Mutating a nanobody against ectoine dioxygenase

The target was ectoine dioxygenase from Pseudomonadota.

Target sequence: MDAISTAVAAFERDGYYIARSLFSTEEVSALVELIDRSLSPALAPVEFEADVHYPGAPSSKSAPGGSTPRRLLHAFGRDSLFQQVGRHPQIVATLKALMNTDAVRLSQNHHNCVMTKHPGFSSVTSWHQDIRYWRFDRRELVSTWLALGPENAHNGGLLVIPGSHTLDFEPGQFDAALFLRTDLPANEALLAKVVSVDLKAGDMLFFHSRTLHAAGQNDSSVIKRSLVYTYRADDNQPIPETRSAVYEDIPVS

Starting nanobody, numbered sequentially along the chain: EVQLQASGGGFVQPGGSLRLSCAASGSLRLIVIVGWFRQAPGKEREFVSAINLDGEDLSYYADSVKGRFTISRDNSKNTVYLQMNSLRAEDTATYYCAPLDPGLGGGSYDYWGQGTQVTVSS

Predicted starting complex, target first:
Amino acid sequence: MDAISTAVAAFERDGYYIARSLFSTEEVSALVELIDRSLSPALAPVEFEADVHYPGAPSSKSAPGGSTPRRLLHAFGRDSLFQQVGRHPQIVATLKALMNTDAVRLSQNHHNCVMTKHPGFSSVTSWHQDIRYWRFDRRELVSTWLALGPENAHNGGLLVIPGSHTLDFEPGQFDAALFLRTDLPANEALLAKVVSVDLKAGDMLFFHSRTLHAAGQNDSSVIKRSLVYTYRADDNQPIPETRSAVYEDIPVS
Amino acid sequence: EVQLQASGGGFVQPGGSLRLSCAASGSLRLIVIVGWFRQAPGKEREFVSAINLDGEDLSYYADSVKGRFTISRDNSKNTVYLQMNSLRAEDTATYYCAPLDPGLGGGSYDYWGQGTQVTVSS
């Protein structure tokens, strides 16, 4: 079974797939260096940990850790290295197979960021499906998560529920912010299936927009950095006049 | 980019009513969920109510306000309202509205707005 067929089988079964060692040590180092210049000082547009109301987040920008970056926004437009990742031929070939399409577009409106988790001041991202916040004709989008260092449960790496991309949910299973309620018996059974997405620098996670995922705080001593894009089939159009349609998407194939 | 600004606070006696407004600088269609939060001095900001703007206007309420508060929207004014009835001393706080959509930041003080003070006292 070739790499593409393996990716399709895993993605259909689990709602995610990991491409190991897709980027070299040299490519990762170049990306980290670029990111670090954009973190100190934090180069706009930036989301700070104080900009969210997630568990563990600083209460305000004036509180201790209040100026801690959480996301460097608009990653694709920041540098040609970020664009090269977004247009990478092996990534695009995989995305075509996962979405069963000849034409793929990169969303500028969703993800399109460097996510950072800083020791001491990182927040918890509770269980959610990305698609619940997005507005497209179909619910089949794929996000790519490039690890630029080790990622695991200790440093705030992703947790996922395999197969959750195929499930339908009752309205009461999510709270007002569209986070999965952890106190319901049906949801407790899902949470028993959680796996940690353990990644090394240069590994890339592909995950379905319907896949339930979460992330804890970074309890390590080192900043965790990830480059994250979201892609759609060309014919899976964003709904006009919604957040999903603000910036024009980038053809990548 | 769409910014939200809360207004309509004031002084009211216990049992009274107020209507808060959350006005968008642009179209509400750019936001999936608008949430109301409140913060009393020395306390953490807490959730009050939310409305999912996906055409069906699904509403959510904290247990402490269910039956007393009603969230709604007026598309012609790009505004979400929080109708607060049967007010109690413990409802005294600065009220903020913000998008709950991931990746919108939720914000700086400017993004949450300056908030609007609600004071319930006899």

All structures here were modeled, so every effect on binding is a prediction rather than a measurement.

1. The binder bearing p.Pro102Gly, in CDR3, outperformed the starting template in predicted binding. Pro102 had rested against target Tyr133 and made a backbone hydrogen bond to target Arg243, whereas glycine held no steady contact. The pose shifted: binder Leu100 reached target Ala176, binder Gly103 formed a backbone hydrogen bond to target Arg71, and binder Leu104 traded target Arg243 for His128. Removing the rigid proline ring may have let the loop settle differently. This mutant became the template.

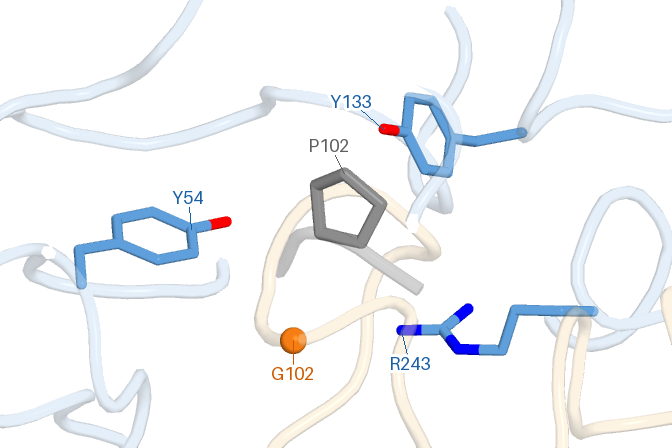
The p.Pro102Gly site, with the old residue in gray, the new one in orange, and target Tyr54, Tyr133 and Arg243 in blue. In every panel, a dashed line is a polar contact in that particular model; the description keeps to bonds found in a majority of the models.

2. The p.Asn52Glu mutant, altered in CDR2, was predicted to bind less strongly than the template. Asparagine's hydrogen bond to target Arg135 gave way to a salt bridge with target Arg132 and packing against Leu178. Elsewhere, binder Arg29 lost its salt bridge to target Glu241, and the contacts around target Arg243 were rearranged. An attractive local charge pair apparently did not repay the wider changes in this background, and the template was kept.

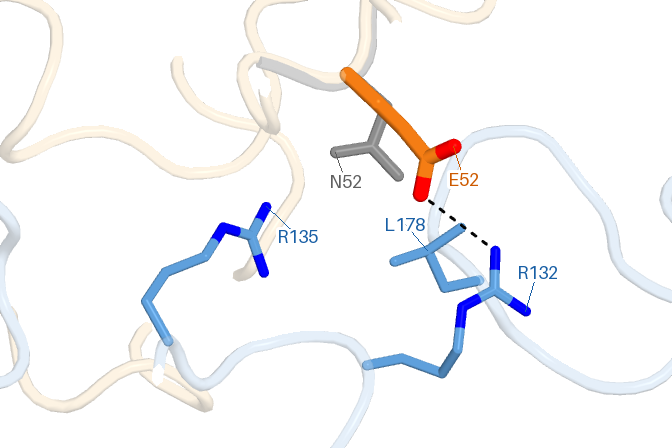
The p.Asn52Glu site with target Arg132, Arg135 and Leu178.

3. Under p.Leu30Phe, p.Leu53Tyr and p.Gly102Ser, one in each CDR, predicted binding was severely impaired. Binder Phe30 packed against target Glu241, Thr242 and Val246, which leucine had only grazed. Binder Tyr53 gained a backbone hydrogen bond to target Arg135, and Ser102 brushed target Asp51 and Arg71. However, the binder lost Arg29's salt bridge and Gly106's backbone hydrogen bond to target Arg243. No single mutation could be blamed, and none was retained.

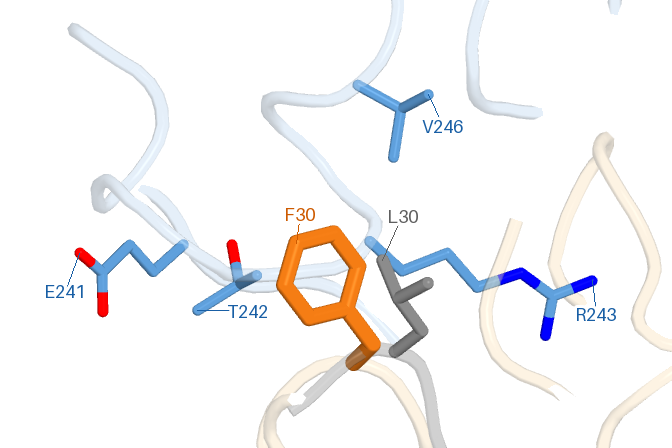
The p.Leu30Phe site with target Glu241, Thr242, Arg243 and Val246.

4. The binder carrying p.Leu30Val, in CDR1, fell far short of the template in modeled binding. Valine sat more firmly against target Thr242 and Arg243 than leucine had, but the pose moved and CDR3 lost contacts with target Ala176, Arg71 and Phe179. The shorter, beta-branched side chain may have reached this patch only at the expense of the fit elsewhere. The template stood.

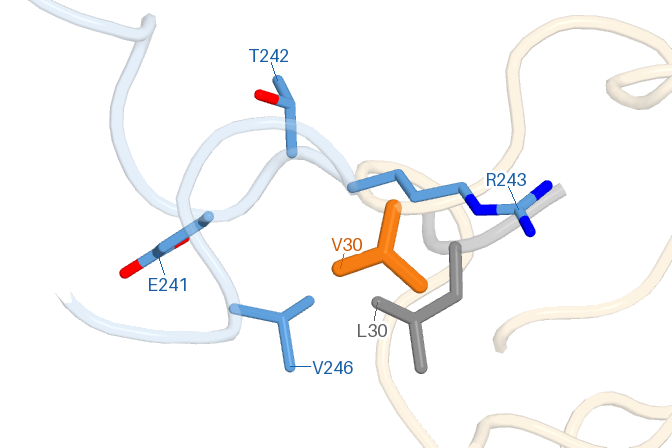
The p.Leu30Val site with target Glu241, Thr242, Arg243 and Val246.

5. Against the target, the CDR3 mutant combining p.Gly107Asp, p.Ser108Thr and p.Tyr111Ile was predicted to perform far worse than the template. Binder positions 107 and 108 lost their light contact with target Glu47, and position 111 moved from target His53 to Asp51. The shifted pose added some contacts but broke binder Gly103's bond to target Arg71. Replacing a flexible glycine with an acid near acidic target residues may have hurt, although that mutation was not isolated. All three were discarded.

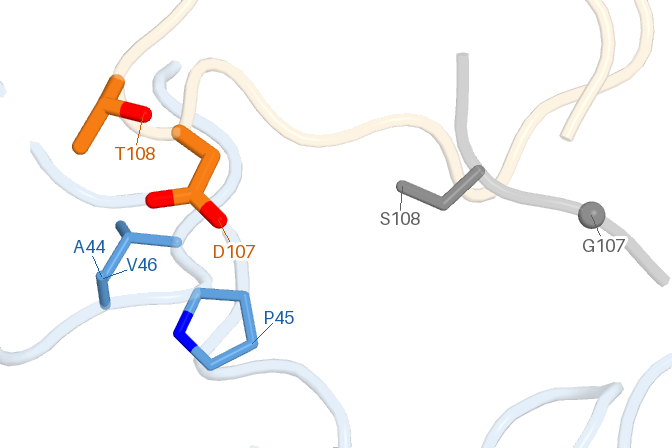
The p.Ser108Thr and p.Gly107Asp sites, with the old binder laid onto the new pose, beside target Ala44, Pro45 and Val46.

6. In predicted binding, the mutant with p.Leu30Met and p.Ile33Val in CDR1 and p.Asn52Glu in CDR2 was improved. Binder Met30 turned glancing contacts into packing against target Thr242, Arg243 and Val246, plausibly because its flexible, unbranched chain could follow the surface. Binder Val33 kept target Leu178 but released Ala177, while Glu52 again paired with target Arg132. The binder also gained backbone hydrogen bonds from Leu53 to target Arg135 and from Gly102 to target Tyr54, plus packing of Leu58 against target Pro171, although Arg29's salt bridge broke. Since Glu52 alone had been unfavorable, its companions either outweighed or accommodated it. All three entered the template.

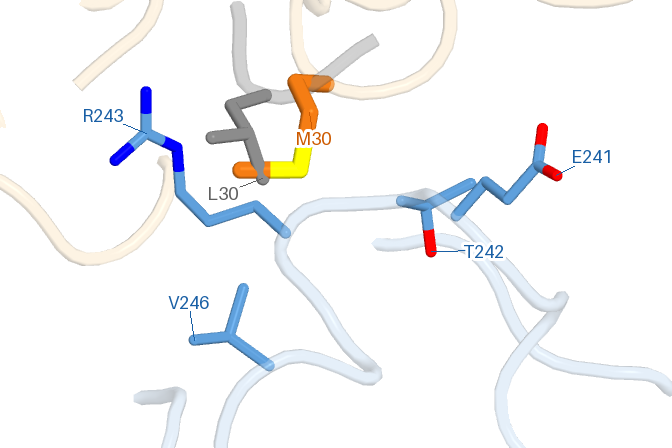
The p.Leu30Met site with target Glu241, Thr242, Arg243 and Val246.

7. The binder bearing p.Gly55Asp, in CDR2, was computed to perform much like the template. Neither glycine nor aspartate held a steady contact with the target, which probably explained the tolerance. The neighboring binder Asp54 gained a salt bridge with target Arg135, but this brought no clear benefit, and the mutation was not kept.

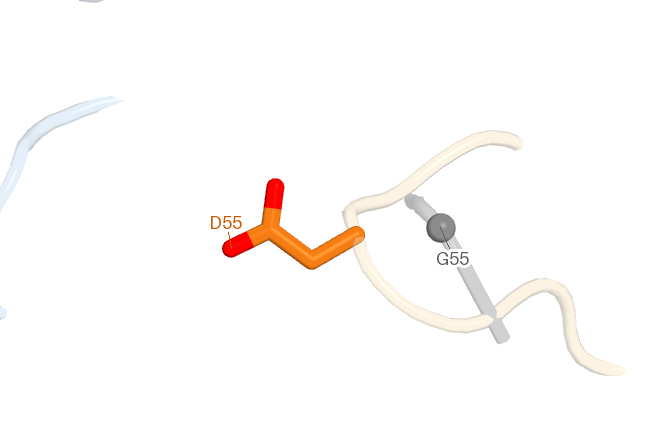
The p.Gly55Asp site, with no target residue near enough to be drawn.

8. The p.Gly102Tyr mutant was expected to bind about as strongly as the template. Glycine's backbone hydrogen bond to target Tyr54 gave way to a faint contact with the same residue. That this CDR3 position accepted a large ring suggested the earlier gain had come more from removing proline than from glycine's small size. The template retained glycine.

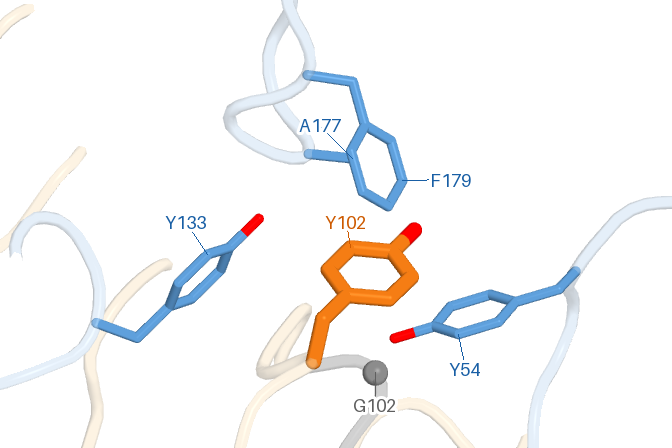
The p.Gly102Tyr site with target Tyr54, Tyr133, Ala177 and Phe179.

9. Under p.Glu52Pro in CDR2, with p.Leu104Ile and p.Ser108Arg in CDR3, modeled binding was greatly impaired. Binder Pro52 offered no charge for target Arg132 and left Leu178, while its neighbor Leu53 lost the backbone bond to target Arg135. Binder Leu104 had nestled against target His128, Tyr133 and Phe179, but isoleucine found no steady partner in the shifted pose. Binder Arg108 merely grazed target Asp51. Disrupting two anchoring patches probably caused the decline, though their shares could not be separated. The template was unchanged.

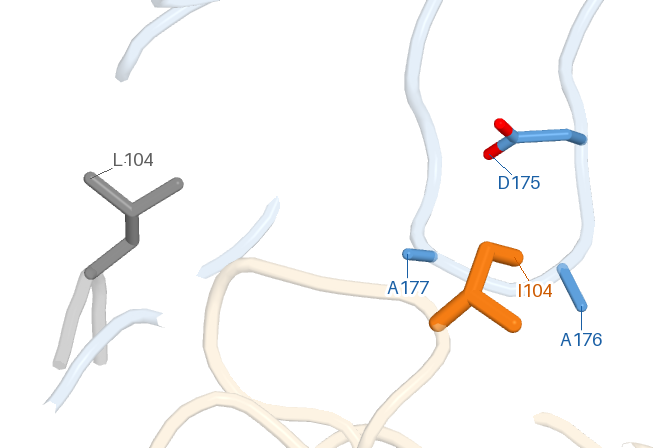
The p.Leu104Ile site, with the old binder laid onto the new pose, beside target Asp175, Ala176 and Ala177.

10. The binder carrying p.Ala50Gly in CDR2, with p.Gly102Leu and p.Asp110Glu in CDR3, roughly matched the template in predicted binding. Binder position 50 gave up a slight contact with target Ala176. Position 102 lost its backbone bond to target Tyr54, but binder Leu104 supplied another, perhaps compensating. Binder Glu110 lacked aspartate's hydrogen bond to target His53 and lay near the like charge of target Asp51, without an evident net penalty. None was carried forward.

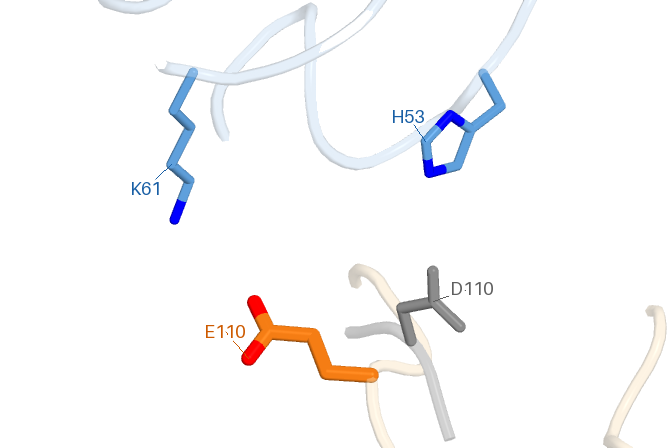
The p.Asp110Glu site with target His53 and Lys61.

11. Against the target, the CDR3 mutant p.Tyr109Arg performed on par with the template in the predictions. Tyrosine had made no lasting contact in this pose, whereas arginine lay against target Asp51. Meanwhile, binder Leu104 slipped off target Phe179. A positive side chain should suit that acidic neighbor, but the gain and loss may have canceled. Tyrosine stayed.

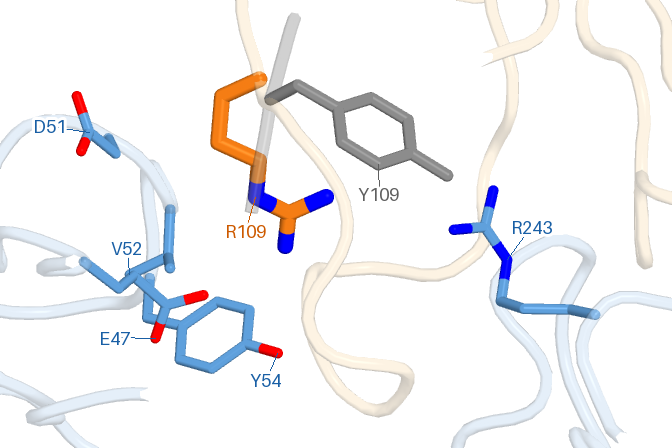
The p.Tyr109Arg site with target Glu47, Asp51, Val52, Tyr54 and Arg243.

12. In computed binding, the mutant with p.Val33Ile in CDR1 and p.Gly102Met and p.Leu104Ile in CDR3 was heavily impaired. Binder Ile33 added packing against target Ala176, and binder Arg29 regained its salt bridge. Yet Met102 and Ile104 only skimmed target Tyr54, losing glycine's backbone bond and leucine's aromatic partners. Both mutants containing Ile104 had now fared badly, hinting that branching next to the backbone suited this position poorly, although it was never tested alone. The template was kept.

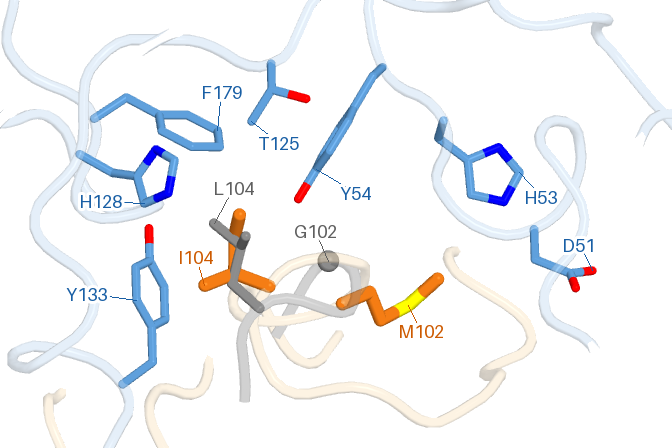
The p.Leu104Ile and p.Gly102Met sites with target Asp51, His53, Tyr54, Thr125, His128, Tyr133 and Phe179.

13. The binder bearing p.Asp110Ser, in CDR3, was predicted to outperform the template. Aspartate's hydrogen bond to target His53 disappeared, and serine made no steady contact, but the pose changed. Binder Leu100 moved from target Ala176 onto Tyr133 and Ala177, binder Gly107 gained a backbone bond to target Tyr54 as Gly102 lost one, and binder Leu104 left target His128. Removing a negative charge near target Asp51, a charge that glutamate had preserved, may have allowed this rearrangement. This mutant became the template.

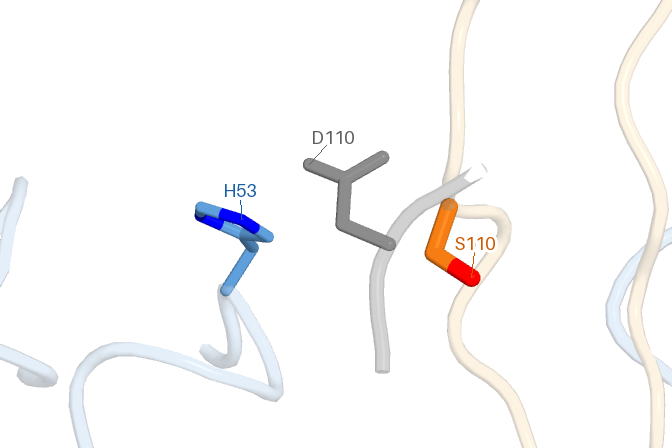
The p.Asp110Ser site with target His53.

14. The p.Arg29Tyr mutant, altered in CDR1, was expected to bind less strongly than the template. Tyrosine still leaned on target Glu241 but lost arginine's hydrogen bond to the backbone of target Pro240. A long, positively charged donor probably suited this acidic loop better than a neutral ring, and arginine was retained.

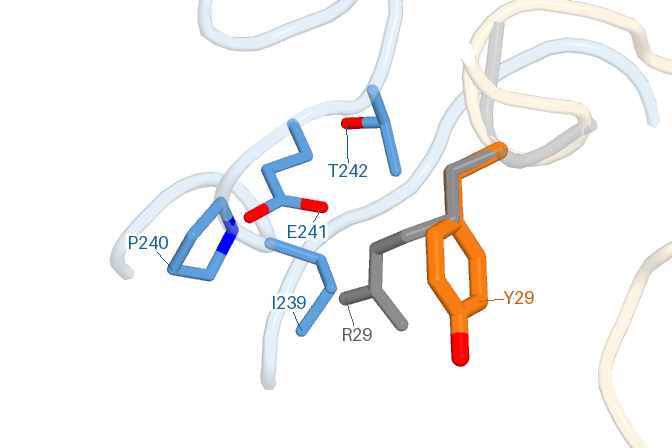
The p.Arg29Tyr site with target Ile239, Pro240, Glu241 and Thr242.

15. Under p.Met30His and p.Val32Tyr in CDR1, with p.Gly106Lys in CDR3, predicted binding was severely impaired. In the template, Met30 had covered target Thr242, Arg243 and Val246, Val32 had met target Tyr133, and Gly106 had made a backbone bond to target Tyr54. The mutant could not be placed reliably on the target, so no new contacts could explain the result. It was discarded.

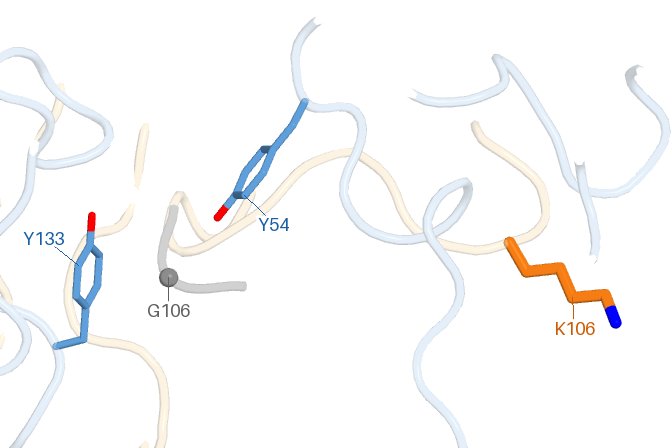
The p.Gly106Lys site, with the mutant laid onto the earlier design's pose, beside target Tyr54 and Tyr133.

The best design was mutant 13, which carried p.Leu30Met, p.Ile33Val, p.Asn52Glu, p.Pro102Gly and p.Asp110Ser. Its predicted binding was far better than the starting nanobody's, and its interface was modeled with confidence.

Final sequence: EVQLQASGGGFVQPGGSLRLSCAASGSLRMIVVVGWFRQAPGKEREFVSAIELDGEDLSYYADSVKGRFTISRDNSKNTVYLQMNSLRAEDTATYYCAPLDGGLGGGSYSYWGQGTQVTVSS

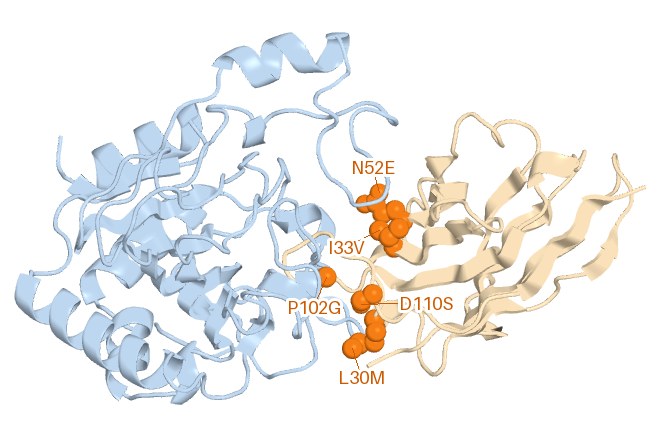
The whole final complex, with the target pale blue, the binder pale orange, and side chains that differ from the start as orange spheres.

In CDR1, the predictions favored arginine at binder position 29, facing target Pro240 and Glu241, and a flexible hydrophobic methionine at 30, against target Thr242, Arg243 and Val246. Small hydrophobic valines at 32 and 33 met target Tyr133 and Leu178, while Glu52 in CDR2 paired with target Arg132. Binder Met30, Val33 and Glu52 were supported only as a set. The binder's aromatic framework residues Phe47 and Tyr60 covered target Ala176 but were never varied.

In CDR3, the predictions favored no proline at 102 and a small, neutral residue at 110. The preferred design placed hydrophobic Leu100 against target Tyr133 and Ala177, kept leucine at 104, and used glycines at 103 and 105 to 107 for backbone hydrogen bonds to target Arg71, Glu47 and Tyr54. Its Ser108 and Tyr109 bonded to the target backbone at Val52 and Ala176. Binder positions 55, 102 and 109 tolerated substitution in the preceding pose. The predictions disfavored binder Tyr29, Val30 and Glu52 without its companions and, less certainly, Ile104, rings at 30 and charged replacements for the glycines at 106 and 107.